The target was ArsC, a bacterial arsenate reductase. Its site was centred on a short strand and the loops on either side, a largely hydrophobic stretch with a helix and a few charged residues nearby.

Target sequence: MKTKVAFICVHNSCRSQMAEALGKLYGNSVFESYSAGTETKHQINQDAARITKELYNTDINQAKKSKLLSDIPEVDIVIKMGCNVVCPILPGKHIEDWGLDGPTGKSDDEFIKTAKTIEEKVKELDRRIENNEIKLD

Starting minibinder, 67 residues: GMEIFLERKEDYFEVELIVGDNIINFIARRVGEYWLAYFYDIEDAELFDELTNEQKEQIIEALEENQ

Folding the sequences together gives this model.
Amino acid sequence: MKTKVAFICVHNSCRSQMAEALGKLYGNSVFESYSAGTETKHQINQDAARITKELYNTDINQAKKSKLLSDIPEVDIVIKMGCNVVCPILPGKHIEDWGLDGPTGKSDDEFIKTAKTIEEKVKELDRRIENNEIKLD
Amino acid sequence: GMEIFLERKEDYFEVELIVGDNIINFIARRVGEYWLAYFYDIEDAELFDELTNEQKEQIIEALEENQ
Repeated sequence: MKTKVAFICVHNSCRSQMAEALGKLYGNSVFESYSAGTETKHQINQDAARITKELYNTDINQAKKSKLLSDIPEVDIVIKMGCNVVCPILPGKHIEDWGLDGPTGKSDDEFIKTAKTIEEKVKELDRRIENNEIKLD
Repeated sequence: GMEIFLERKEDYFEVELIVGDNIINFIARRVGEYWLAYFYDIEDAELFDELTNEQKEQIIEALEENQ
């Protein structure tokens, strides 16, 4: 059964959406990618959508709206995009915090740096899952 | 181990965890099928992320038993 990964941030409008798209692009043979937020009241960040389309030819606007954790399947691995003060309590899951700063309201260069960092971490995650370096029970 | 102290409110719990030399305080609220922890500051959130899966299971069990 294929490993399921969820990328989580507060609103699921920027970092976690970019991470889901990049997970699908670079990790699809090894894991299924999902994303969600602890809150969802906002549309997809349009700078994130534009930069992701320009860099990776991927349209994250297709998702239309951000999602809550309850809107996605149960997953095996949870990736937090950055430390925040609202966290789901998820026993029995492998959880990582990638510690990314949010690029919202910043320059295109910040969105590009964020996207490239996510790409590298997704590829690293792909290798770790494929090589059984993450204990999943 | 970890000691868990709960104070039940109308629709949430005030939670205090004692783990070794650390004290972690947060509010736990049920949202859908999940429990969300709301931390007063980032240091407590970081300490919480260091908890084991077994410790997180203990927290869930305590919340569910007192719901």

Every structure and binding outcome below was computed, and nothing was measured.

In the starting model, the binder's fourth strand paired with the target through backbone hydrogen bonds, from binder Trp35, Ala37 and Phe39 to target Ile89, Cys87 and Val85 respectively. Both binder helices added side-chain contacts. A script chose the replacements and applied them to the current lead, initially this sequence.

## Design 1: position 45

The replacement p.Ala45Tyr was predicted to be harmless but no help, so it was not kept. In the binder's first helix, Ala45 had only grazed target Cys83 and Asn84. Tyrosine hydrogen-bonded to target Lys80 and Asp97 and lay against Lys80, Asn84 and Cys87. Elsewhere, binder Phe48 gained contact with target Cys87, while binder Phe39 lost its packing against Val85, which may have offset the gains.

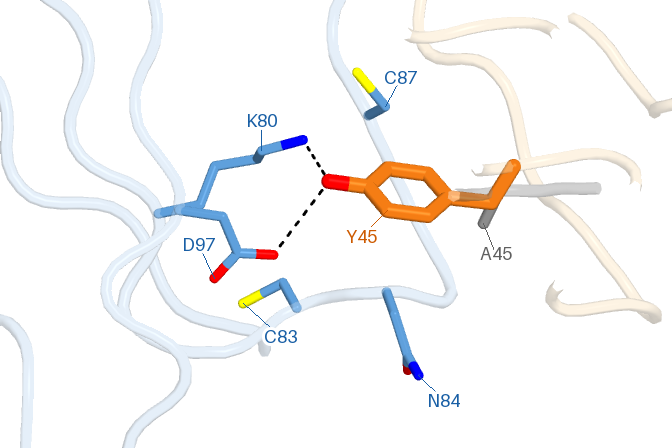
The p.Ala45Tyr replacement, with the old side chain in gray, the new one in orange, and target Lys80, Cys83, Asn84, Cys87 and Asp97 in blue. Here and below, any dashes link polar atoms that lie close in one sampled model; the discussion ignores those that don't recur across predictions.

## Design 2: positions 53 and 57

With p.Asn53Ser and p.Glu57Arg, the design was predicted to bind better and became the current lead. Both sat in the second helix. Where Asn53 had rested against target Gly92, serine hydrogen-bonded to its backbone. Arg57 touched target Pro91, as the glutamate had. The new bond was a plausible cause, but the charge reversal could also have contributed.

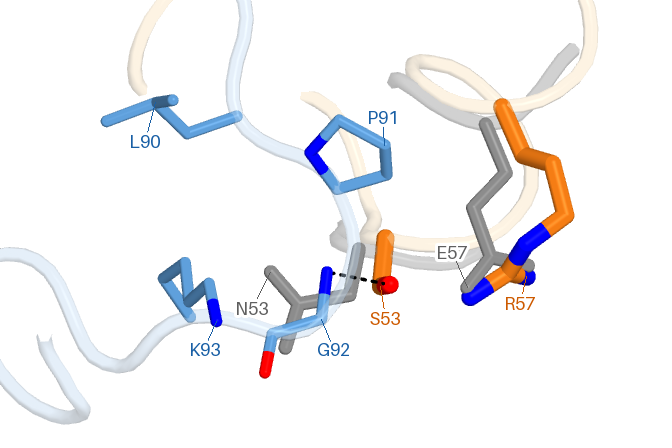
The p.Asn53Ser and p.Glu57Arg replacements beside target Leu90, Pro91, Gly92 and Lys93.

## Design 3: positions 36 and 60

The pair p.Leu36Phe and p.Ile60Val was superior by the score, and both were carried forward. On the pairing strand, Leu36 had touched target Val86 and Pro88, whereas phenylalanine touched only Pro88. In the second helix, Val60 kept isoleucine's contacts with target Ile89 and Pro91. Aromatic rings often stack well on proline, which may explain the gain, although neither replacement was tested alone.

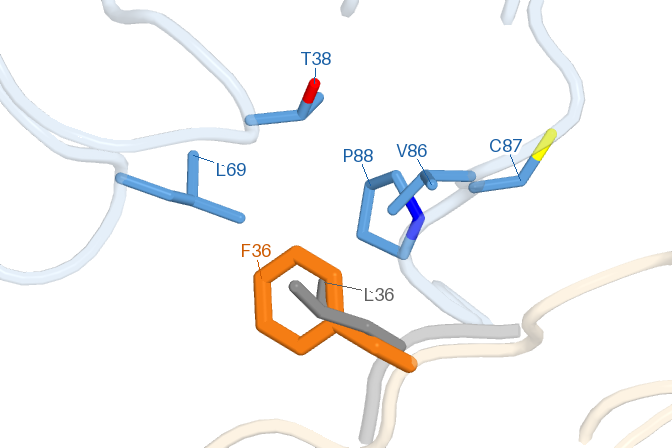
The p.Leu36Phe replacement with target Thr38, Leu69, Val86 and Pro88.

## Design 4: positions 34 and 39

Combining p.Tyr34Gln with p.Phe39Trp was predicted to be very harmful, and the current lead stood. Binder Tyr34 had lain against target Leu69 and Leu90, and Phe39 against target Val85 and Cys87. The variant could not be placed reliably, leaving its contacts unknown. Glutamine may have covered the leucines poorly, or tryptophan may have crowded the other end of the strand.

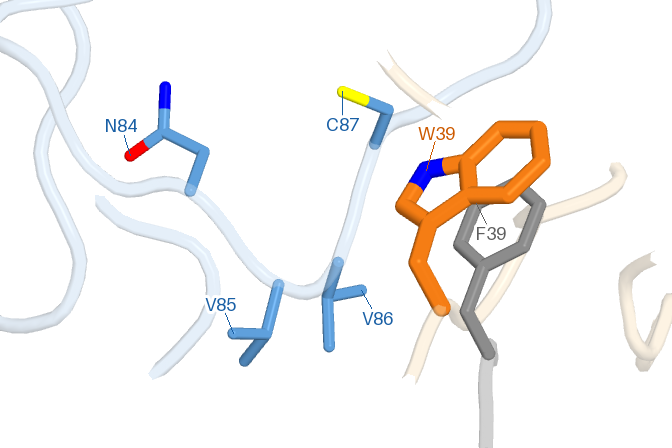
The p.Phe39Trp replacement near target Asn84, Val85, Val86 and Cys87.

## Design 5: positions 37 and 59

The design carrying p.Ala37Ile and p.Ile59Trp was predicted to bind far worse and was dropped. Ala37 had sat midway along the paired strand, bonded to target Cys87 and touching Ile89, which binder Ile59 only brushed from the second helix. No dependable model of the complex emerged. Both side chains grew, so crowding around target Ile89 or within the binder was a possible cause.

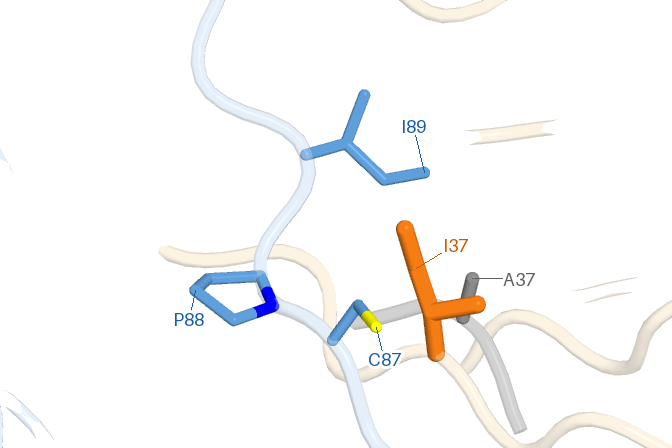
The p.Ala37Ile variant overlaid on the earlier design's pose, with target Cys87, Pro88 and Ile89.

## Design 6: positions 31 and 39

Together, p.Val31Gln and p.Phe39Ala were predicted to be helpful, and both entered the current lead. Val31, on the third strand, had made no lasting target contact, but glutamine reached target Leu68 and hydrogen-bonded to the backbone of Thr38. Ala39 gave up contact with target Cys87 while keeping its backbone bond and packing with Val85.

Binder Tyr34, Phe36 and Ala45 also picked up target Ser70, Val86 and Val85 respectively. The new polar anchor, the reduced bulk, or both may have let the binder settle more closely.

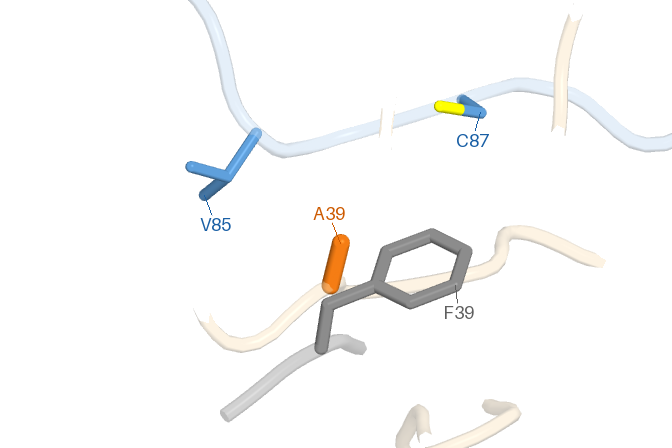
The p.Phe39Ala replacement next to target Val85 and Cys87.

## Design 7: positions 31 and 48

The combination of p.Gln31Thr and p.Phe48Tyr was far inferior by the score and was discarded. Threonine, presumably too short, lost the links to target Thr38 and Leu68. In the first helix, Phe48 had touched target Cys87 and Ile89, but tyrosine kept only Cys87, perhaps because its hydroxyl suited that nonpolar patch poorly. Binder Ile42 and Ala45 also lost target Val85. Either replacement could have been responsible.

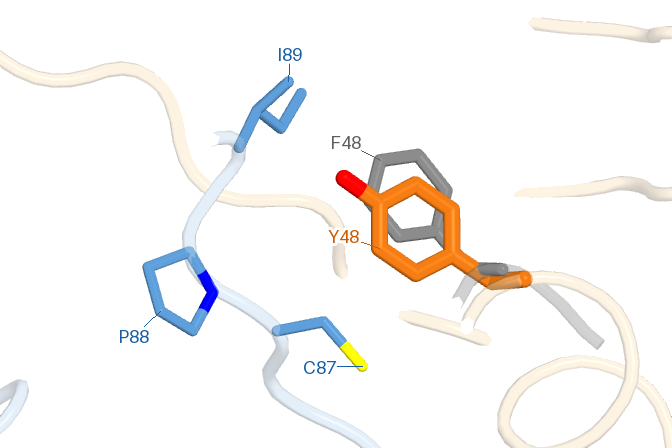
The p.Phe48Tyr replacement with target Cys87, Pro88 and Ile89.

## Design 8: position 49

On its own, p.Asp49Glu was predicted to bind about equally well, leaving the current lead unchanged. Asp49, in the first helix, had formed a salt bridge with target Lys80 while lying near the like-charged Asp97. Glutamate kept the bridge, escaped that close approach and touched target Cys87. These apparently favorable changes brought no clear benefit.

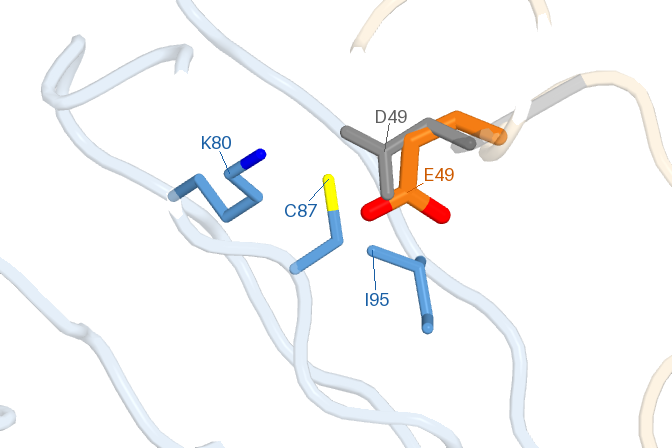
The p.Asp49Glu replacement beside target Lys80, Cys87 and Ile95.

## Design 9: positions 35 and 57

Introducing p.Trp35Pro and p.Arg57Leu was predicted to be severely harmful, and neither was kept. Trp35 had held target Ile89 through both packing and a backbone hydrogen bond, and Arg57 had touched target Pro91. The variant's placement was too uncertain to interpret. Proline lacks an amide hydrogen and fits strands poorly, so broken pairing seemed likely, though the leucine could not be cleared.

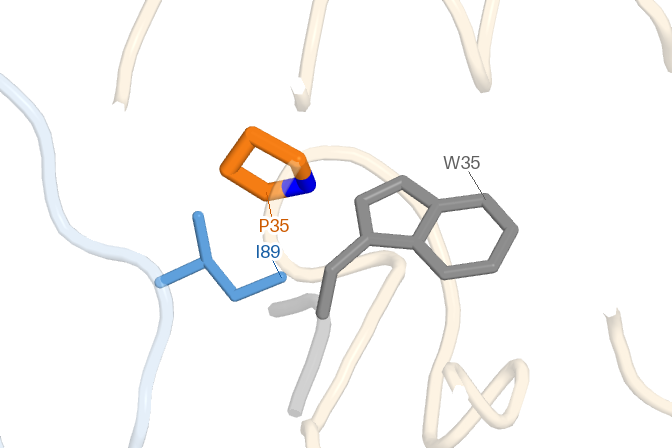
The p.Trp35Pro variant superimposed on the earlier design's pose, with target Ile89.

## Design 10: positions 37 and 57

With p.Ala37Val and p.Arg57Trp, predicted binding was much worse, so the current lead stayed. Val37 retained the backbone bond to target Cys87 and the contact with Ile89, and Trp57 still met target Pro91. The losses lay elsewhere, as binder Phe36, Ala45 and Phe48 parted from target Val86, Val85 and Cys87 respectively. A branched residue at 37 may have wedged the surfaces apart, consistent with design 5, but both designs also introduced a tryptophan.

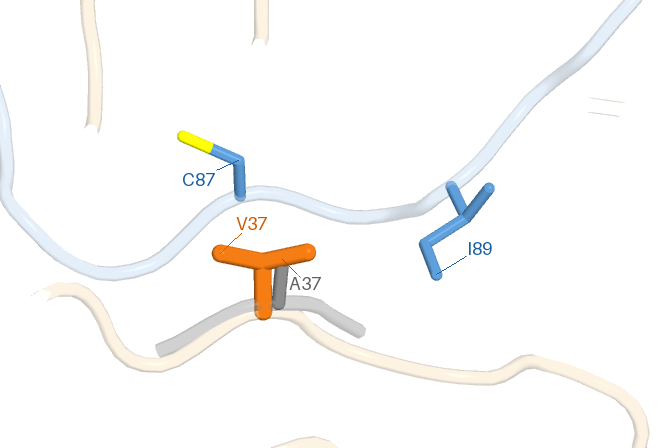
The p.Ala37Val replacement near target Cys87 and Ile89.

## Design 11: positions 4 and 64

The replacements p.Ile4Val and p.Glu64Asp were predicted to be harmless, with no gain to carry forward. Located in the first strand and second helix respectively, both were conservative, and neither position steadily touched the target before or after.

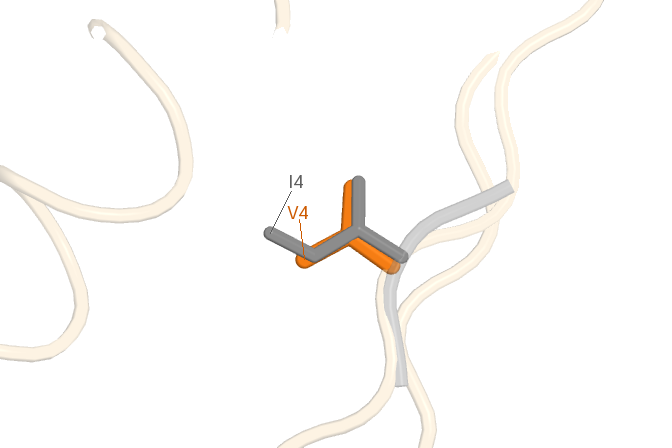
The p.Ile4Val replacement, with no target residue near enough to draw.

## Design 12: position 12

The p.Tyr12His design was about level by the score and was not adopted. Neither side chain at this binder loop position engaged the target consistently, which probably explained the indifference.

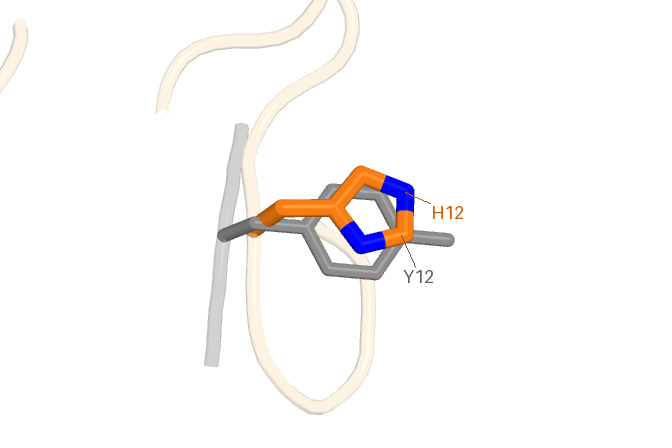
The p.Tyr12His replacement, with no target residue within drawing range.

## Design 13: positions 34 and 59

Pairing p.Tyr34Trp with p.Ile59Glu gave a design predicted to bind far worse, and it was set aside. Tyr34 had covered target Leu69, Ser70 and Leu90, whereas tryptophan left the target helix for Pro88 and Leu90. Glu59 brought a charge against hydrophobic target Ile89. Binder Gln31 also lost target Leu68, and binder Ile42 lost Val85. The larger ring and the awkwardly placed carboxylate were both reasonable suspects.

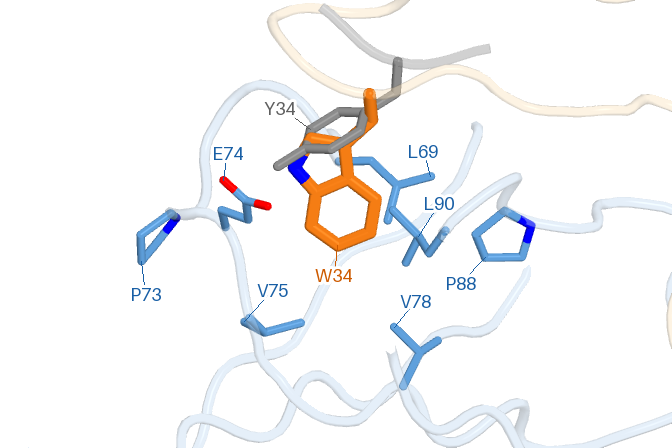
The p.Tyr34Trp replacement among target residues including Leu69, Glu74, Pro88 and Leu90.

## Design 14: position 49

The single replacement p.Asp49Met was predicted to be helpful and joined the current lead. Methionine surrendered the salt bridge and instead nestled against target Lys80, Cys87, Ile95 and Glu96, while binder Ala39 lost its packing with Val85. The like-charge encounter with target Asp97 vanished too. Since glutamate had also relieved that without benefit, the gain probably came from broader nonpolar packing or from removing the charge altogether.

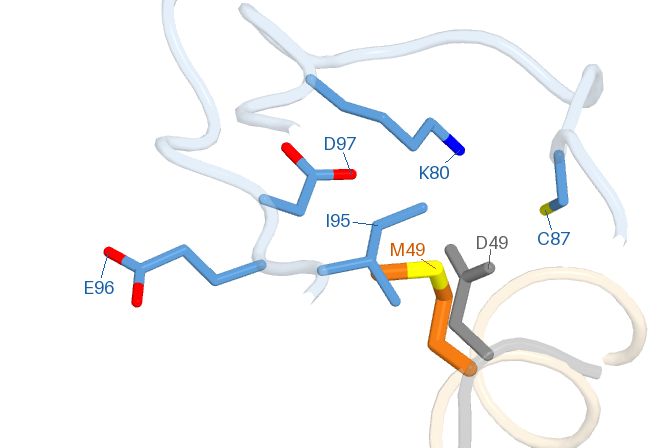
The p.Asp49Met replacement with target Lys80, Cys87, Ile95, Glu96 and Asp97.

## Design 15: positions 34 and 53

The design with p.Tyr34Glu and p.Ser53Gly was greatly inferior by the score and was not retained. Glu34 kept target Leu90 but lost Leu69 and Ser70. Gly53 lost the hydrogen bond to target Gly92 and merely skimmed Pro91 and Asp137, although binder Ala39 regained its packing with Val85. A charge among leucines, the missing bond and glycine's tendency to loosen helices could each have contributed.

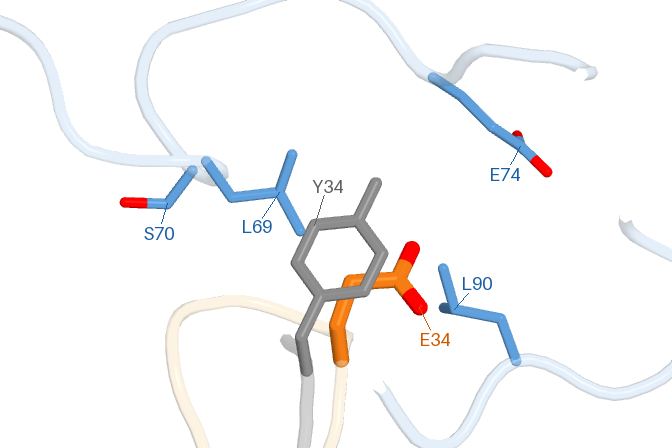
The p.Tyr34Glu replacement beside target Leu69, Ser70, Glu74 and Leu90.

## Design 16: positions 9 and 45

Adding p.Lys9Tyr and p.Ala45Tyr left predicted binding about the same, and the current lead was kept. Binder loop position 9 had no stable target contact either way. Tyr45 preserved alanine's contact with target Val85, added Lys80 and Asp97, and hydrogen-bonded to the latter. Binder Ala39 regained packing with Val85, but binder Ile42 lost target Asn84 and Met49 lost Lys80. As in design 1, new contacts seemed to come at the expense of old ones.

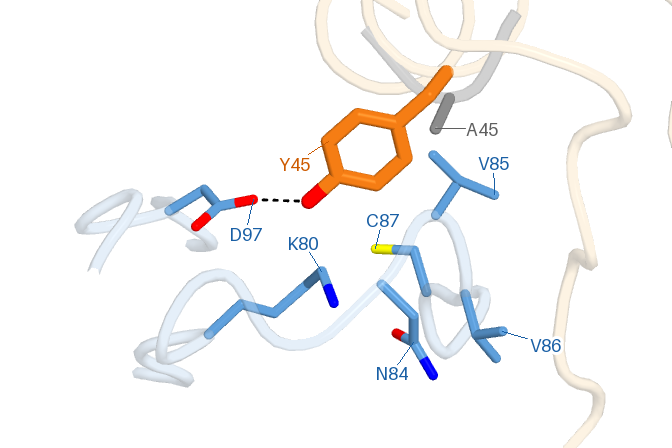
The p.Ala45Tyr replacement near target Lys80, Asn84, Val85 and Asp97.

## What the predictions favored

The best overall was design 14, predicted to bind far better than the start, with a confidently modelled interface. It carried p.Val31Gln, p.Leu36Phe, p.Phe39Ala, p.Asp49Met, p.Asn53Ser, p.Glu57Arg and p.Ile60Val.

Final sequence: GMEIFLERKEDYFEVELIVGDNIINFIARRQGEYWFAYAYDIEDAELFMELTSEQKRQIVEALEENQ

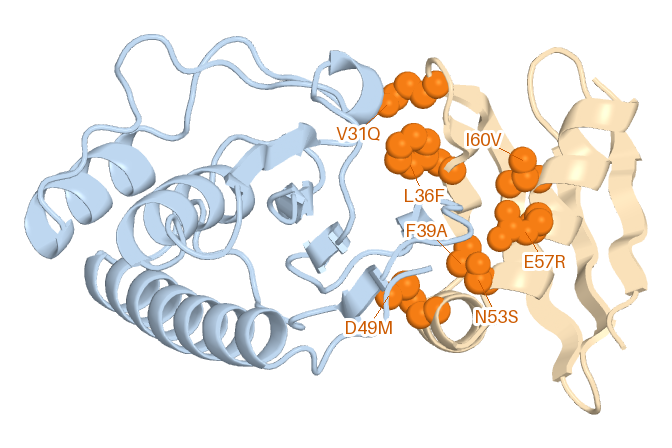
The whole final complex, with the target in pale blue, the binder in pale orange and side chains that differ from the start as orange spheres.

The predictions favored a binder strand paired through positions 35, 37 and 39 with target Ile89, Cys87 and Val85. It carried aromatic Tyr34, Trp35 and Phe36 against the target's hydrophobic surface, and small alanines at 37 and 39. Binder Phe48 and Val60 flanked target Ile89, and Arg57 rested on target Pro91. At the edges, binder Gln31 and Ser53 offered hydrogen bonds to the target backbone. The only gain traced to a single replacement came from flexible, nonpolar methionine in place of an acid at 49.

The predictions disfavored designs with proline in the pairing strand, extra bulk at 37 or 39, a substitute for Tyr34, a hydroxyl on Phe48, or loss of either edge hydrogen bond. Each of those warnings came from paired replacements and so remained an inference. Changes away from the interface, and tyrosine at 45, made little predicted difference.